The starting design was an antibody Fv modelled against HicA, the toxin of a bacterial toxin-antitoxin pair from Clostridia. All structures and changes in binding described here were predicted by computation, not measured.

Target sequence: MSNLPHITGPELIRALQRLGFYVARRKGSHNFLPHVEDPTRVAVVATHNGETIPPGTLTAILRTAKITVEELRKYI

Starting design: VH: QITLKESGPTLVKPTQTLTLTCTVSGFSLTDYNVHWIRQPPGKALEWLGVIYEAGFARYNAAFMSRLTITKDNSKNQVVLTMNNMDPVDTATYYCARSEIDQLEFDYWGQGTLVTVSS VL: DIQMTQSPSSLSASVGDRVTITCKASQDIDDGVAWYQQKPGKAPKLLIYDASTRFTGVPDRFSGSGYGTDFTFTISSLQPEDIATYFCQQTYSTDGTFGQGTKLEIK

In silico complex, binder last:
Amino acid sequence: MSNLPHITGPELIRALQRLGFYVARRKGSHNFLPHVEDPTRVAVVATHNGETIPPGTLTAILRTAKITVEELRKYI
Amino acid sequence: QITLKESGPTLVKPTQTLTLTCTVSGFSLTDYNVHWIRQPPGKALEWLGVIYEAGFARYNAAFMSRLTITKDNSKNQVVLTMNNMDPVDTATYYCARSEIDQLEFDYWGQGTLVTVSS
Amino acid sequence: DIQMTQSPSSLSASVGDRVTITCKASQDIDDGVAWYQQKPGKAPKLLIYDASTRFTGVPDRFSGSGYGTDFTFTISSLQPEDIATYFCQQTYSTDGTFGQGTKLEIK
């Protein structure tokens, strides 16, 4: 049922912003996105020229951001 | 072609509220973040705030008590409201865009000079 | 707050000269620097981002380098149309602060 979406870093950042995250700082290709209301929720998303995010990486991002796959799918 | 254009009053009295509109063309406000930056005469640029493509805003802490940034995606407009203007707020005001995963400003409006005086 | 200290504040050079402008960040910002050109009465134009990447359409006489706290912007052979003020910006954090600018004049 909850198969991971095949999305790029920019697509994930777009979805995260709609979930209340924002790019607070950028280090190389890595974007650090805290949540506006809960700073313990953080996503770190790398953007690599059109590449989809590896499934294991996406799972880890969603875990640290405290987002379910279902919540993510609403915004992609 | 990508354009941003600031419009609004050029003269404001102290204590009044400034409202500026940034009208954009050649890109969608649902795909890019839009920022407001100002430049006092002869001084450095100052970042004021951003409205994200998602529709929420963040502000420079020095200005956040007086600033509101909103947008209307269907009208291609971003609106800056700044309360309680003072002569030190005299500056050229710019809107500029950034990509959602970038913090530099790739395209800027021409700017509008706002003078705050009695 | 990340402060960007730019030097020199003004500079006079001849056509064909190599021009160098520096910015120093108050903390390590990796490659998080952009450089802008602002001609009199005009909006800034992006020249360089991520310390060393030229923006689209920017002539290759403009370059940037640096990592950490010390950043350099270079014009390899100054042209008459390069009269402008040049600014650095930290792009490491959202509230991106700007250097004070370097006013470049042709003598």
């Amino acid at each position: 049922m909850s198969n991971l979406p095949h999305i790029t870093g920019p697509e994930l950042i777009r979805a995260l912003q709609r979930l209340g995250f924002y790019v607070a700082r950028r280090k190389g290709s890595h974007n650090f996105l805290p949540h506006v209301e809960d700073p313990t929720r953080v996503a770190v998303v790398a953007t690599h020229n059109g590449e989809t995010i590896p499934p294991g990486t996406l799972t880890a991002i969603l875990r640290t951001a405290k987002i379910t796959v279902e919540e993510l799918r609403k915004y992609i | 072609q990508i354009t941003l254009k600031e419009s609004g009053p050029t003269l404001v009295k102290p204590t009044q509220t400034l409202t500026l509109t940034c009208t954009v063309s050649g890109f969608s406000l649902t795909d890019y973040n839009v920022h407001w930056i100002r430049q006092p005469p002869g001084k450095a640029l100052e970042w004021l705030g951003v409205i994200y493509e998602a529709g929420f805003a963040r502000y420079n802490a020095a200005f956040m008590s007086r600033l509101t940034i909103t947008k209307d995606n269907s009208k291609n407009q971003v609106v800056l409201t700044m309360n309680n203007m003072d002569p030190v707020d005299t500056a050229t005001y710019y809107c500029a865009r950034s990509e959602i995963d970038q913090l530099e400003f790739d395209y800027w409006g021409q700017g509008t000079l706002v003078t705050v005086s009695s | 707050d990340i402060q960007m200290t730019q030097s020199p504040s003004s500079l006079s050079a001849s056509v064909g000269d190599r021009v160098t402008i520096t910015c120093k960040a108050s903390q390590d910002i990796d490659d998080g620097v952009a450089w802008y050109q602002q001609k009199p009465g005009k909006a800034p134009k992006l020249l360089i981002y991520d310390a060393s990447t030229r923006f689209t359409g920017v002539p290759d006489r403009f370059s940037g380098s640096g990592y950490g706290t010390d950043f350099t912007f270079t014009i390899s052979s100054l042209q008459p149309e390069d009269i402008a003020t040049y600014f650095c910006q930290q792009t490491y954090s959202t509230d991106g602060t700007f250097g004070q600018g370097t006013k470049l004049e042709i003598k």

Residues are numbered sequentially along each chain, not by an antibody scheme. The heavy chain lay against a target helix and the loop after it. Heavy-chain Asp31 and Glu53 formed salt bridges with the helix's Arg14 and Arg18, respectively, while heavy-chain Ile100 rested on its Ile13 and Arg14. In CDR-H2, Tyr52, Phe56 and Arg58 gathered around target Tyr22.

The light chain met a basic strand of the target. Light-chain Tyr92 and Thr94 paired backbone to backbone with target Arg26 and Ala24, and light-chain Asp50 formed a salt bridge with that arginine, which heavy-chain Asp101, Gln102 and Leu103 also contacted.

## Variant 1: heavy-chain 53 and 56

With heavy-chain Glu53Phe/Phe56Tyr, binding to the target rose, per the model. Position 53 traded its salt bridge for a ring lying across target Arg14, Gln17 and Arg18, whose long side chains offer nonpolar surface below their polar tips. The new tyrosine gave up contact with target Tyr22 but hydrogen-bonded to the backbone of target Gln17 and Phe21. Either swap could have supplied the gain, and both entered the running best.

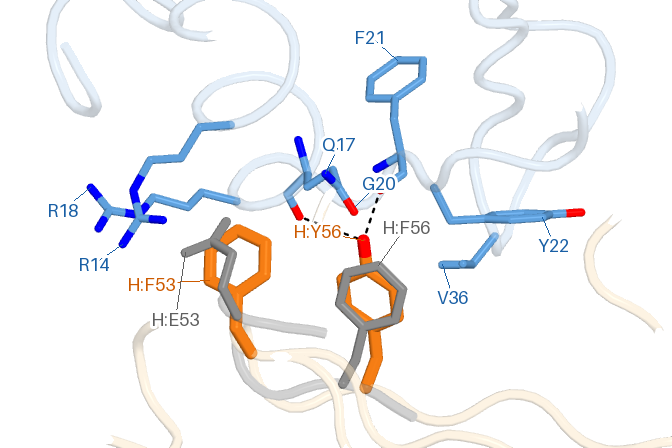
Heavy-chain Glu53Phe/Phe56Tyr near target Arg14, Gln17, Arg18 and Phe21, with old side chains gray, new ones orange and target residues blue. These views use one predicted model apiece and draw its polar contacts as dashes; only those that persist from model to model count as bonds in the text.

## Variant 2: light-chain 93

Light-chain Ser93Thr, placed in the running best, seemed unfavorable to predicted binding. Serine and threonine both only grazed target Ala24 and Arg25, so the contacts did not explain the loss. The swap was set aside.

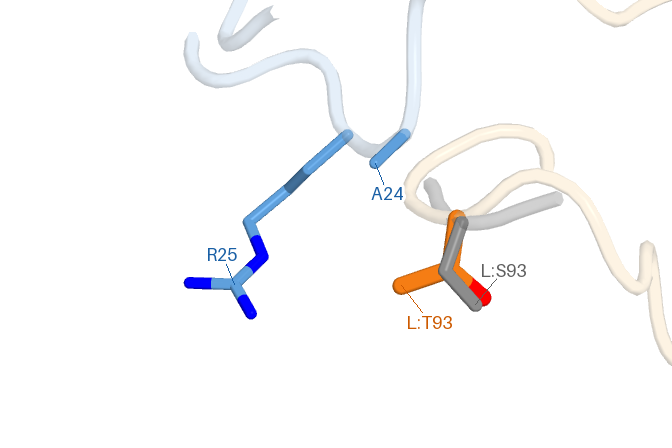
Light-chain Ser93Thr beside target Ala24 and Arg25.

## Variant 3: heavy-chain 56, 58 and 100, light-chain 92

Given heavy-chain Tyr56His/Arg58Lys/Ile100Lys and light-chain Tyr92Gln, the binder was expected to bind far worse. The old residues had touched the target's helix, loop and strand alike. The new complex could not be modelled with confidence, so no particular contact could be blamed, and the running best stood.

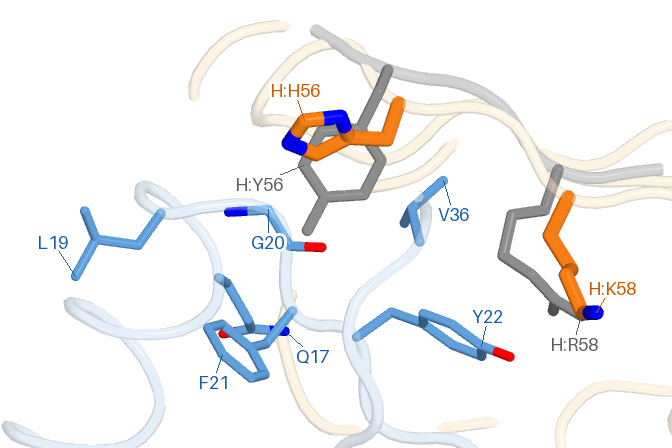
Heavy-chain Tyr56His/Arg58Lys near target Gln17, Gly20, Tyr22 and Val36.

## Variant 4: heavy-chain 53, light-chain 30, 50 and 94

Heavy-chain Phe53Arg was tried with light-chain Asp30Gln/Asp50Asn/Thr94Asp; modelled binding dropped sharply. The swaps put a positive charge where a ring had met target Arg14 and Arg18, and removed the acidic partner of target Arg26. Poorer charge matching was a plausible cause, but no reliable structure emerged to support it. None was kept.

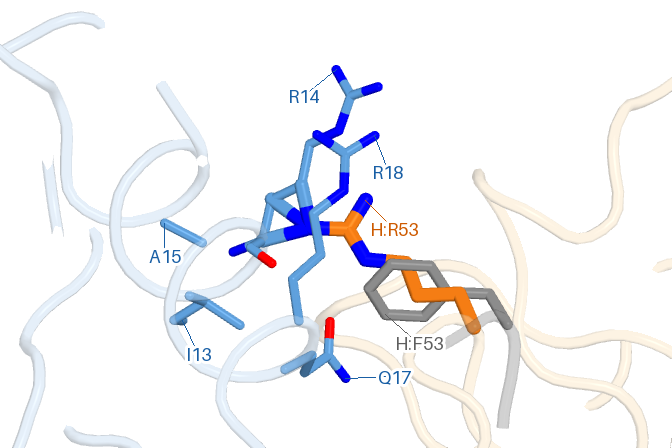
Heavy-chain Phe53Arg beside target Arg14, Gln17 and Arg18.

## Variant 5: heavy-chain 56 and 58, light-chain 50 and 92

Heavy-chain Tyr56Asn/Arg58Gly with light-chain Asp50Glu/Tyr92Phe appeared strongly unfavorable to computed binding and was discarded. The light-chain swaps were chemically mild, whereas the heavy-chain swaps cut back side chains that had met target Gly20, Tyr22 and Val36. That made the heavy-chain pair the likelier cause, although the binder's placement was too uncertain to tell.

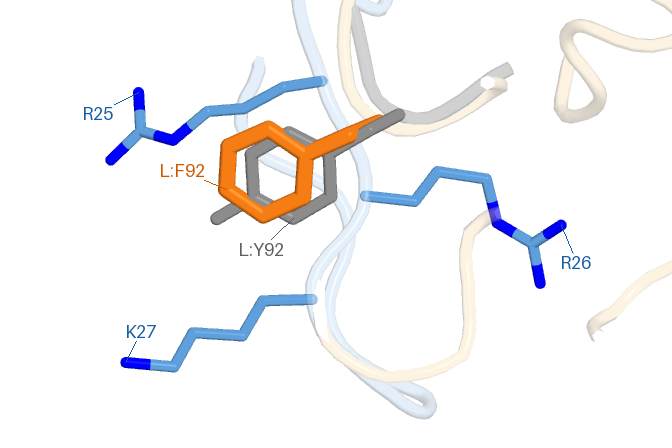
Light-chain Tyr92Phe alongside target Arg25, Arg26 and Lys27.

## Variant 6: heavy-chain 58

With heavy-chain Arg58Phe alone, the binder was predicted to bind far worse. Phenylalanine still leaned on target Tyr22 but could not replace arginine's hydrogen bond to it. Light-chain Asp30 also lost a hydrogen bond to the backbone of target Gly28. Packing alone was apparently not enough at this position, and the arginine stayed.

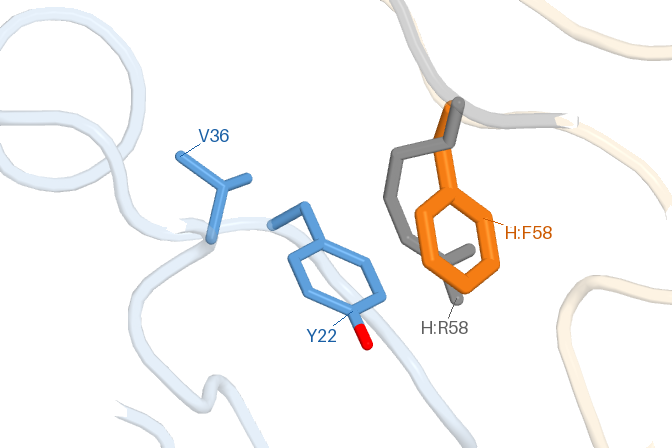
Heavy-chain Arg58Phe next to target Tyr22 and Val36.

## Variant 7: heavy-chain 54 and 56, light-chain 30 and 92

When heavy-chain Ala54Glu/Tyr56Thr and light-chain Asp30Glu/Tyr92Gly were tried, binding fell steeply in the model. The swaps removed one ring from target Gly20 and Val36 and another from the target's Arg25 to Lys27 stretch. Glycine may also have loosened CDR-L3, but there was no trustworthy arrangement to inspect. The running best was unchanged.

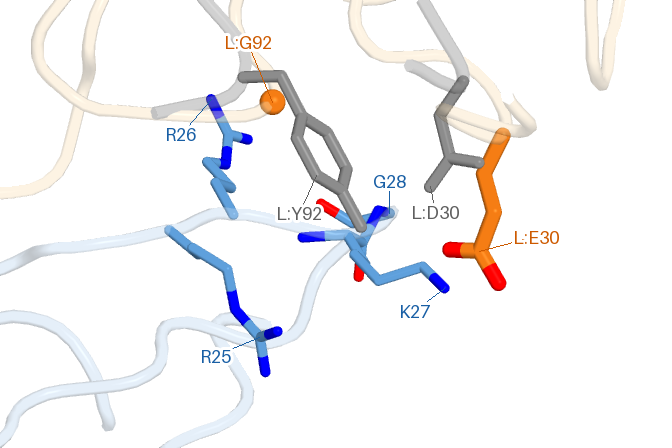
Light-chain Asp30Glu/Tyr92Gly near target Arg25, Arg26, Lys27 and Gly28.

## Variant 8: heavy-chain 101

Heavy-chain Asp101Gln seemed favorable to predicted binding. In the running best, the aspartate had only skimmed the target. Glutamine, longer and uncharged, settled against target Pro10 and Ile13 and hydrogen-bonded to the proline's backbone. It probably suited this nonpolar patch because it reached farther and cost less to draw out of water. The swap was carried forward.

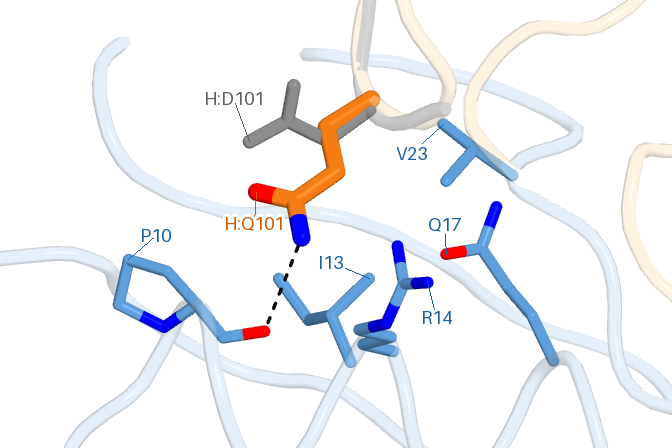
Heavy-chain Asp101Gln beside target Pro10, Ile13 and Val23.

## Variant 9: heavy-chain 53, 56, 100 and 101

Given heavy-chain Phe53Trp/Tyr56Leu/Ile100Tyr/Gln101Arg, the binder was expected to bind about as before. Tryptophan kept the helix contacts and added a hydrogen bond to target Gln17, and the new tyrosine extended onto target Pro10 and Ile13. Leucine retained only the contact with target Val36. Arginine hydrogen-bonded to target Asn31 but came close to the like charge of target Arg26. Gains and losses may have cancelled, and the running best stood.

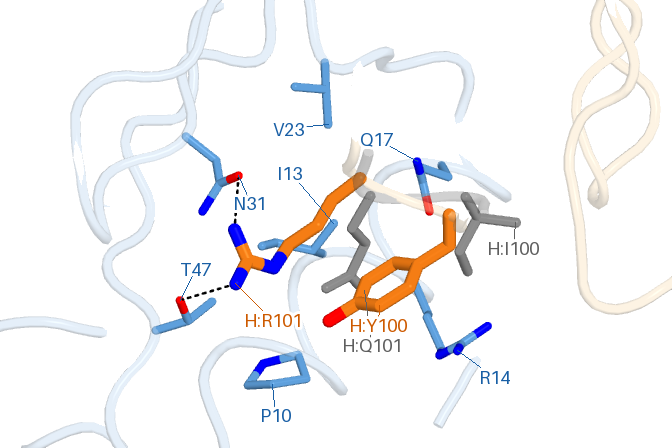
Heavy-chain Ile100Tyr/Gln101Arg among target Pro10, Ile13, Arg14, Asn31 and Thr47.

## Variant 10: heavy-chain 56 and 102

Heavy-chain Tyr56Thr/Gln102Lys was tried; binding dropped, per the model. Threonine reached target Val36 but lost target Gly20 and the tyrosine's hydrogen bonds. Lysine gave up glutamine's hydrogen bond to target Arg26, a poor partner for another cation. New hydrogen bonds from light-chain Thr94 to the target backbone apparently did not compensate, and neither swap was kept.

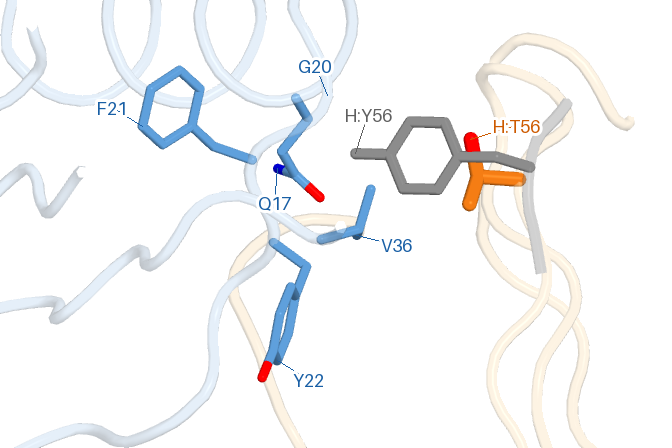
Heavy-chain Tyr56Thr near target Gln17, Gly20, Phe21 and Val36.

## Variant 11: heavy-chain 100

On its own, heavy-chain Ile100Tyr appeared unfavorable to modelled binding. Like isoleucine, tyrosine touched target Arg14 and hydrogen-bonded through its backbone to target Gln17. It also added packing against target Ile13 and Gln17 and a hydrogen bond to the backbone of target Pro10. These richer contacts did not explain the decline, a reminder that more contact need not mean a better fit. Isoleucine stayed.

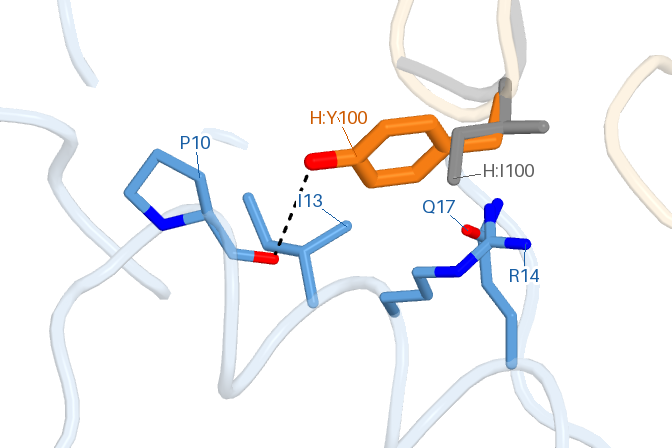
Heavy-chain Ile100Tyr against target Pro10, Ile13, Arg14 and Gln17.

## Variant 12: heavy-chain 53

With heavy-chain Phe53Ser, the binder was predicted to bind far worse. The ring had spanned target Arg14, Gln17 and Arg18, whereas serine scarcely reached the glutamine. Because the swap came alone, it gave good grounds to infer that covering this face of the helix mattered. Phenylalanine was retained.

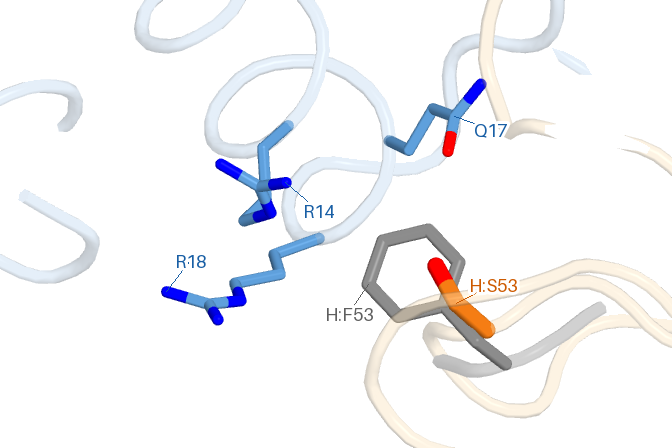
Heavy-chain Phe53Ser facing target Arg14, Gln17 and Arg18.

## Variant 13: heavy-chain 52, light-chain 93, 94 and 96

Heavy-chain Tyr52Phe was tried with light-chain Ser93Thr/Thr94Val/Gly96Ala, and computed binding rose. Valine preserved the backbone pairing with target Ala24 and added contact with target Tyr22, on which heavy-chain position 52 still rested. Light-chain Thr93 remained peripheral, and light-chain Ala96 made no lasting target contact. A less polar setting for the target's tyrosine may have helped, but no swap could be credited separately. All four joined the running best, including Ser93Thr, which had fared worse alone.

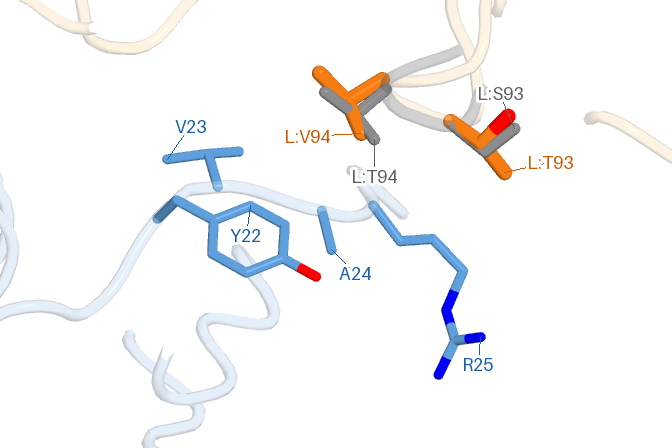
Light-chain Ser93Thr/Thr94Val along target Tyr22, Val23, Ala24 and Arg25.

## Variant 14: heavy-chain 56

Heavy-chain Tyr56His seemed of little consequence for predicted binding. Both rings lay against target Gly20 and Val36, and the tyrosine's earlier hydrogen bonds no longer appeared in the running best. Its hydroxyl was therefore probably dispensable in this setting. With nothing gained, tyrosine stayed.

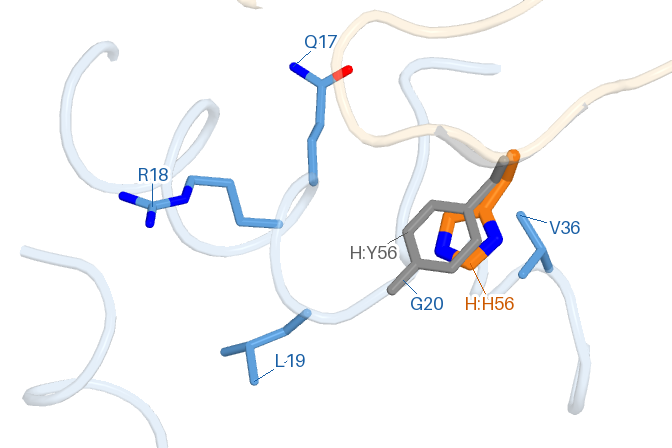
Heavy-chain Tyr56His beside target Gly20 and Val36.

## Variant 15: heavy-chain 53 and 101

Given heavy-chain Phe53Asn/Gln101Met, the binder was expected to bind worse. Asparagine only brushed target Gln17, and heavy-chain Ala54 lost touch with target Arg18. Methionine kept the contacts with target Pro10 and Ile13, and its backbone hydrogen-bonded to target Arg26. The missing ring was the likelier cause, in line with the serine result, and neither swap was adopted.

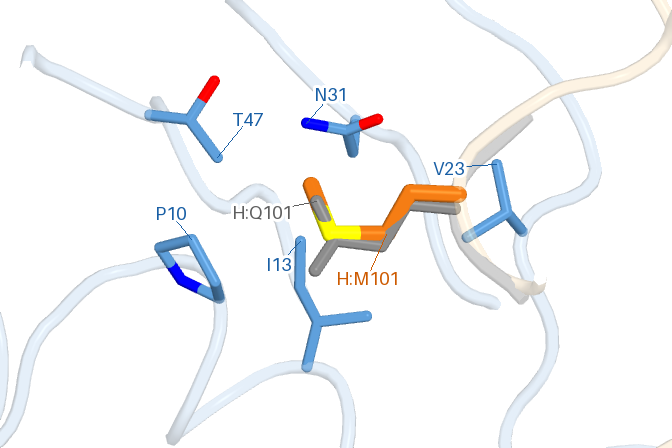
Heavy-chain Gln101Met near target Pro10, Ile13 and Val23.

## Variant 16: heavy-chain 101 and 103

With heavy-chain Gln101Tyr/Leu103Gln, binding dropped sharply, according to the model. Tyrosine held on to target Ile13 but lost Pro10, while its backbone bonded to target Arg26. Position 103 exchanged its packing against that arginine for a hydrogen bond to the backbone of target Val23. The new polar contacts may have been poor substitutes for the lost packing. The running best stood.

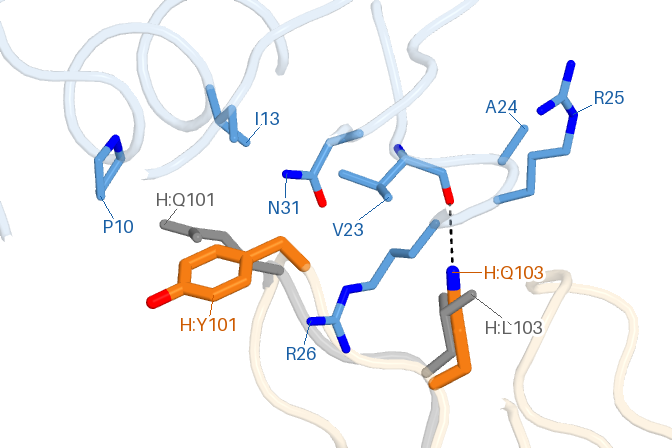
Heavy-chain Gln101Tyr/Leu103Gln among target Pro10, Ile13, Val23 and Arg26.

## Variant 17: heavy-chain 31, 56 and 103, light-chain 92

Heavy-chain Asp31Gly/Tyr56Ile/Leu103Ala with light-chain Tyr92His appeared unfavorable to computed binding and was not kept. Glycine removed the salt bridge to target Arg14, and alanine hardly reached target Arg26. Isoleucine and histidine preserved most of their predecessors' contacts, so the two shortened side chains were the natural suspects, though neither was tested alone.

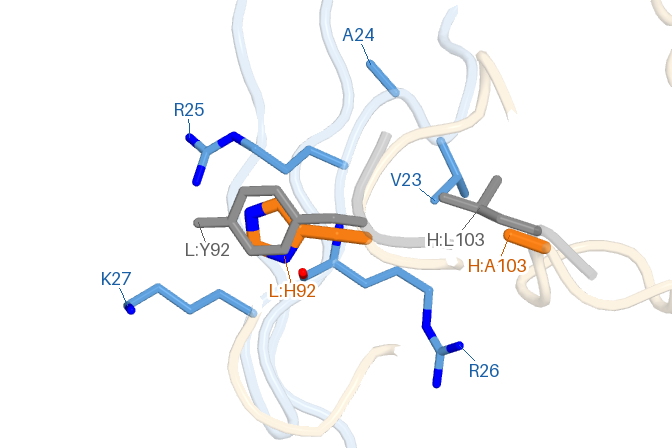
Light-chain Tyr92His and heavy-chain Leu103Ala near target Arg25, Arg26 and Lys27.

## The resulting design

The best design overall was variant 13, predicted to bind far better than the start. It carried heavy-chain Tyr52Phe/Glu53Phe/Phe56Tyr/Asp101Gln and light-chain Ser93Thr/Thr94Val/Gly96Ala.

Final design: VH: QITLKESGPTLVKPTQTLTLTCTVSGFSLTDYNVHWIRQPPGKALEWLGVIFFAGYARYNAAFMSRLTITKDNSKNQVVLTMNNMDPVDTATYYCARSEIQQLEFDYWGQGTLVTVSS VL: DIQMTQSPSSLSASVGDRVTITCKASQDIDDGVAWYQQKPGKAPKLLIYDASTRFTGVPDRFSGSGYGTDFTFTISSLQPEDIATYFCQQTYTVDATFGQGTKLEIK

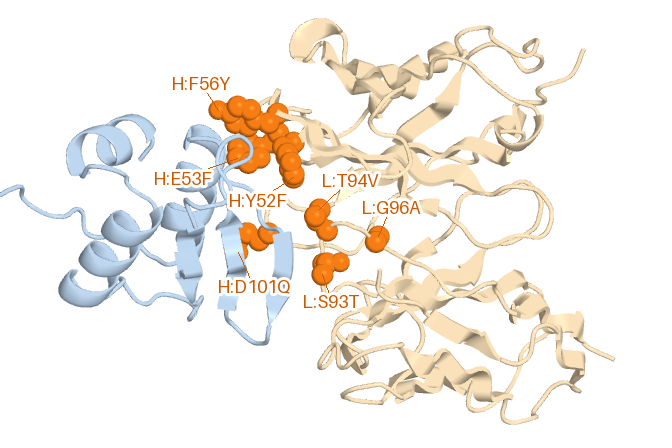
The whole final complex, with the target pale blue, the binder pale orange and side chains that differ from the start as orange spheres.

On the target's helix, the predictions favored an aromatic ring at heavy-chain 53 across target Arg14, Gln17 and Arg18. They also preferred isoleucine to tyrosine at heavy-chain 100, and neutral glutamine to aspartate at heavy-chain 101, beside target Pro10 and Ile13. Around target Tyr22, they favored heavy-chain Arg58, which both packed and hydrogen-bonded. Nonpolar heavy-chain Phe52 and light-chain Val94 met the same tyrosine, though they were supported only as part of a group. At heavy-chain 56, either tyrosine or histidine served against target Gly20 and Val36.

On the strand, the favored design surrounded target Arg26 with an acid at light-chain 50, a hydrogen-bonding amide at heavy-chain 102, and the bulk of heavy-chain Leu103 and light-chain Tyr92. It also kept heavy-chain Asp31 paired with target Arg14. Evidence for these positions came only from combined swaps.

The predictions argued most clearly against a small polar residue at heavy-chain 53 and against giving up the arginine at heavy-chain 58. More tentatively, they discouraged adding positive charge near the target's arginines or thinning the packing around its Arg26.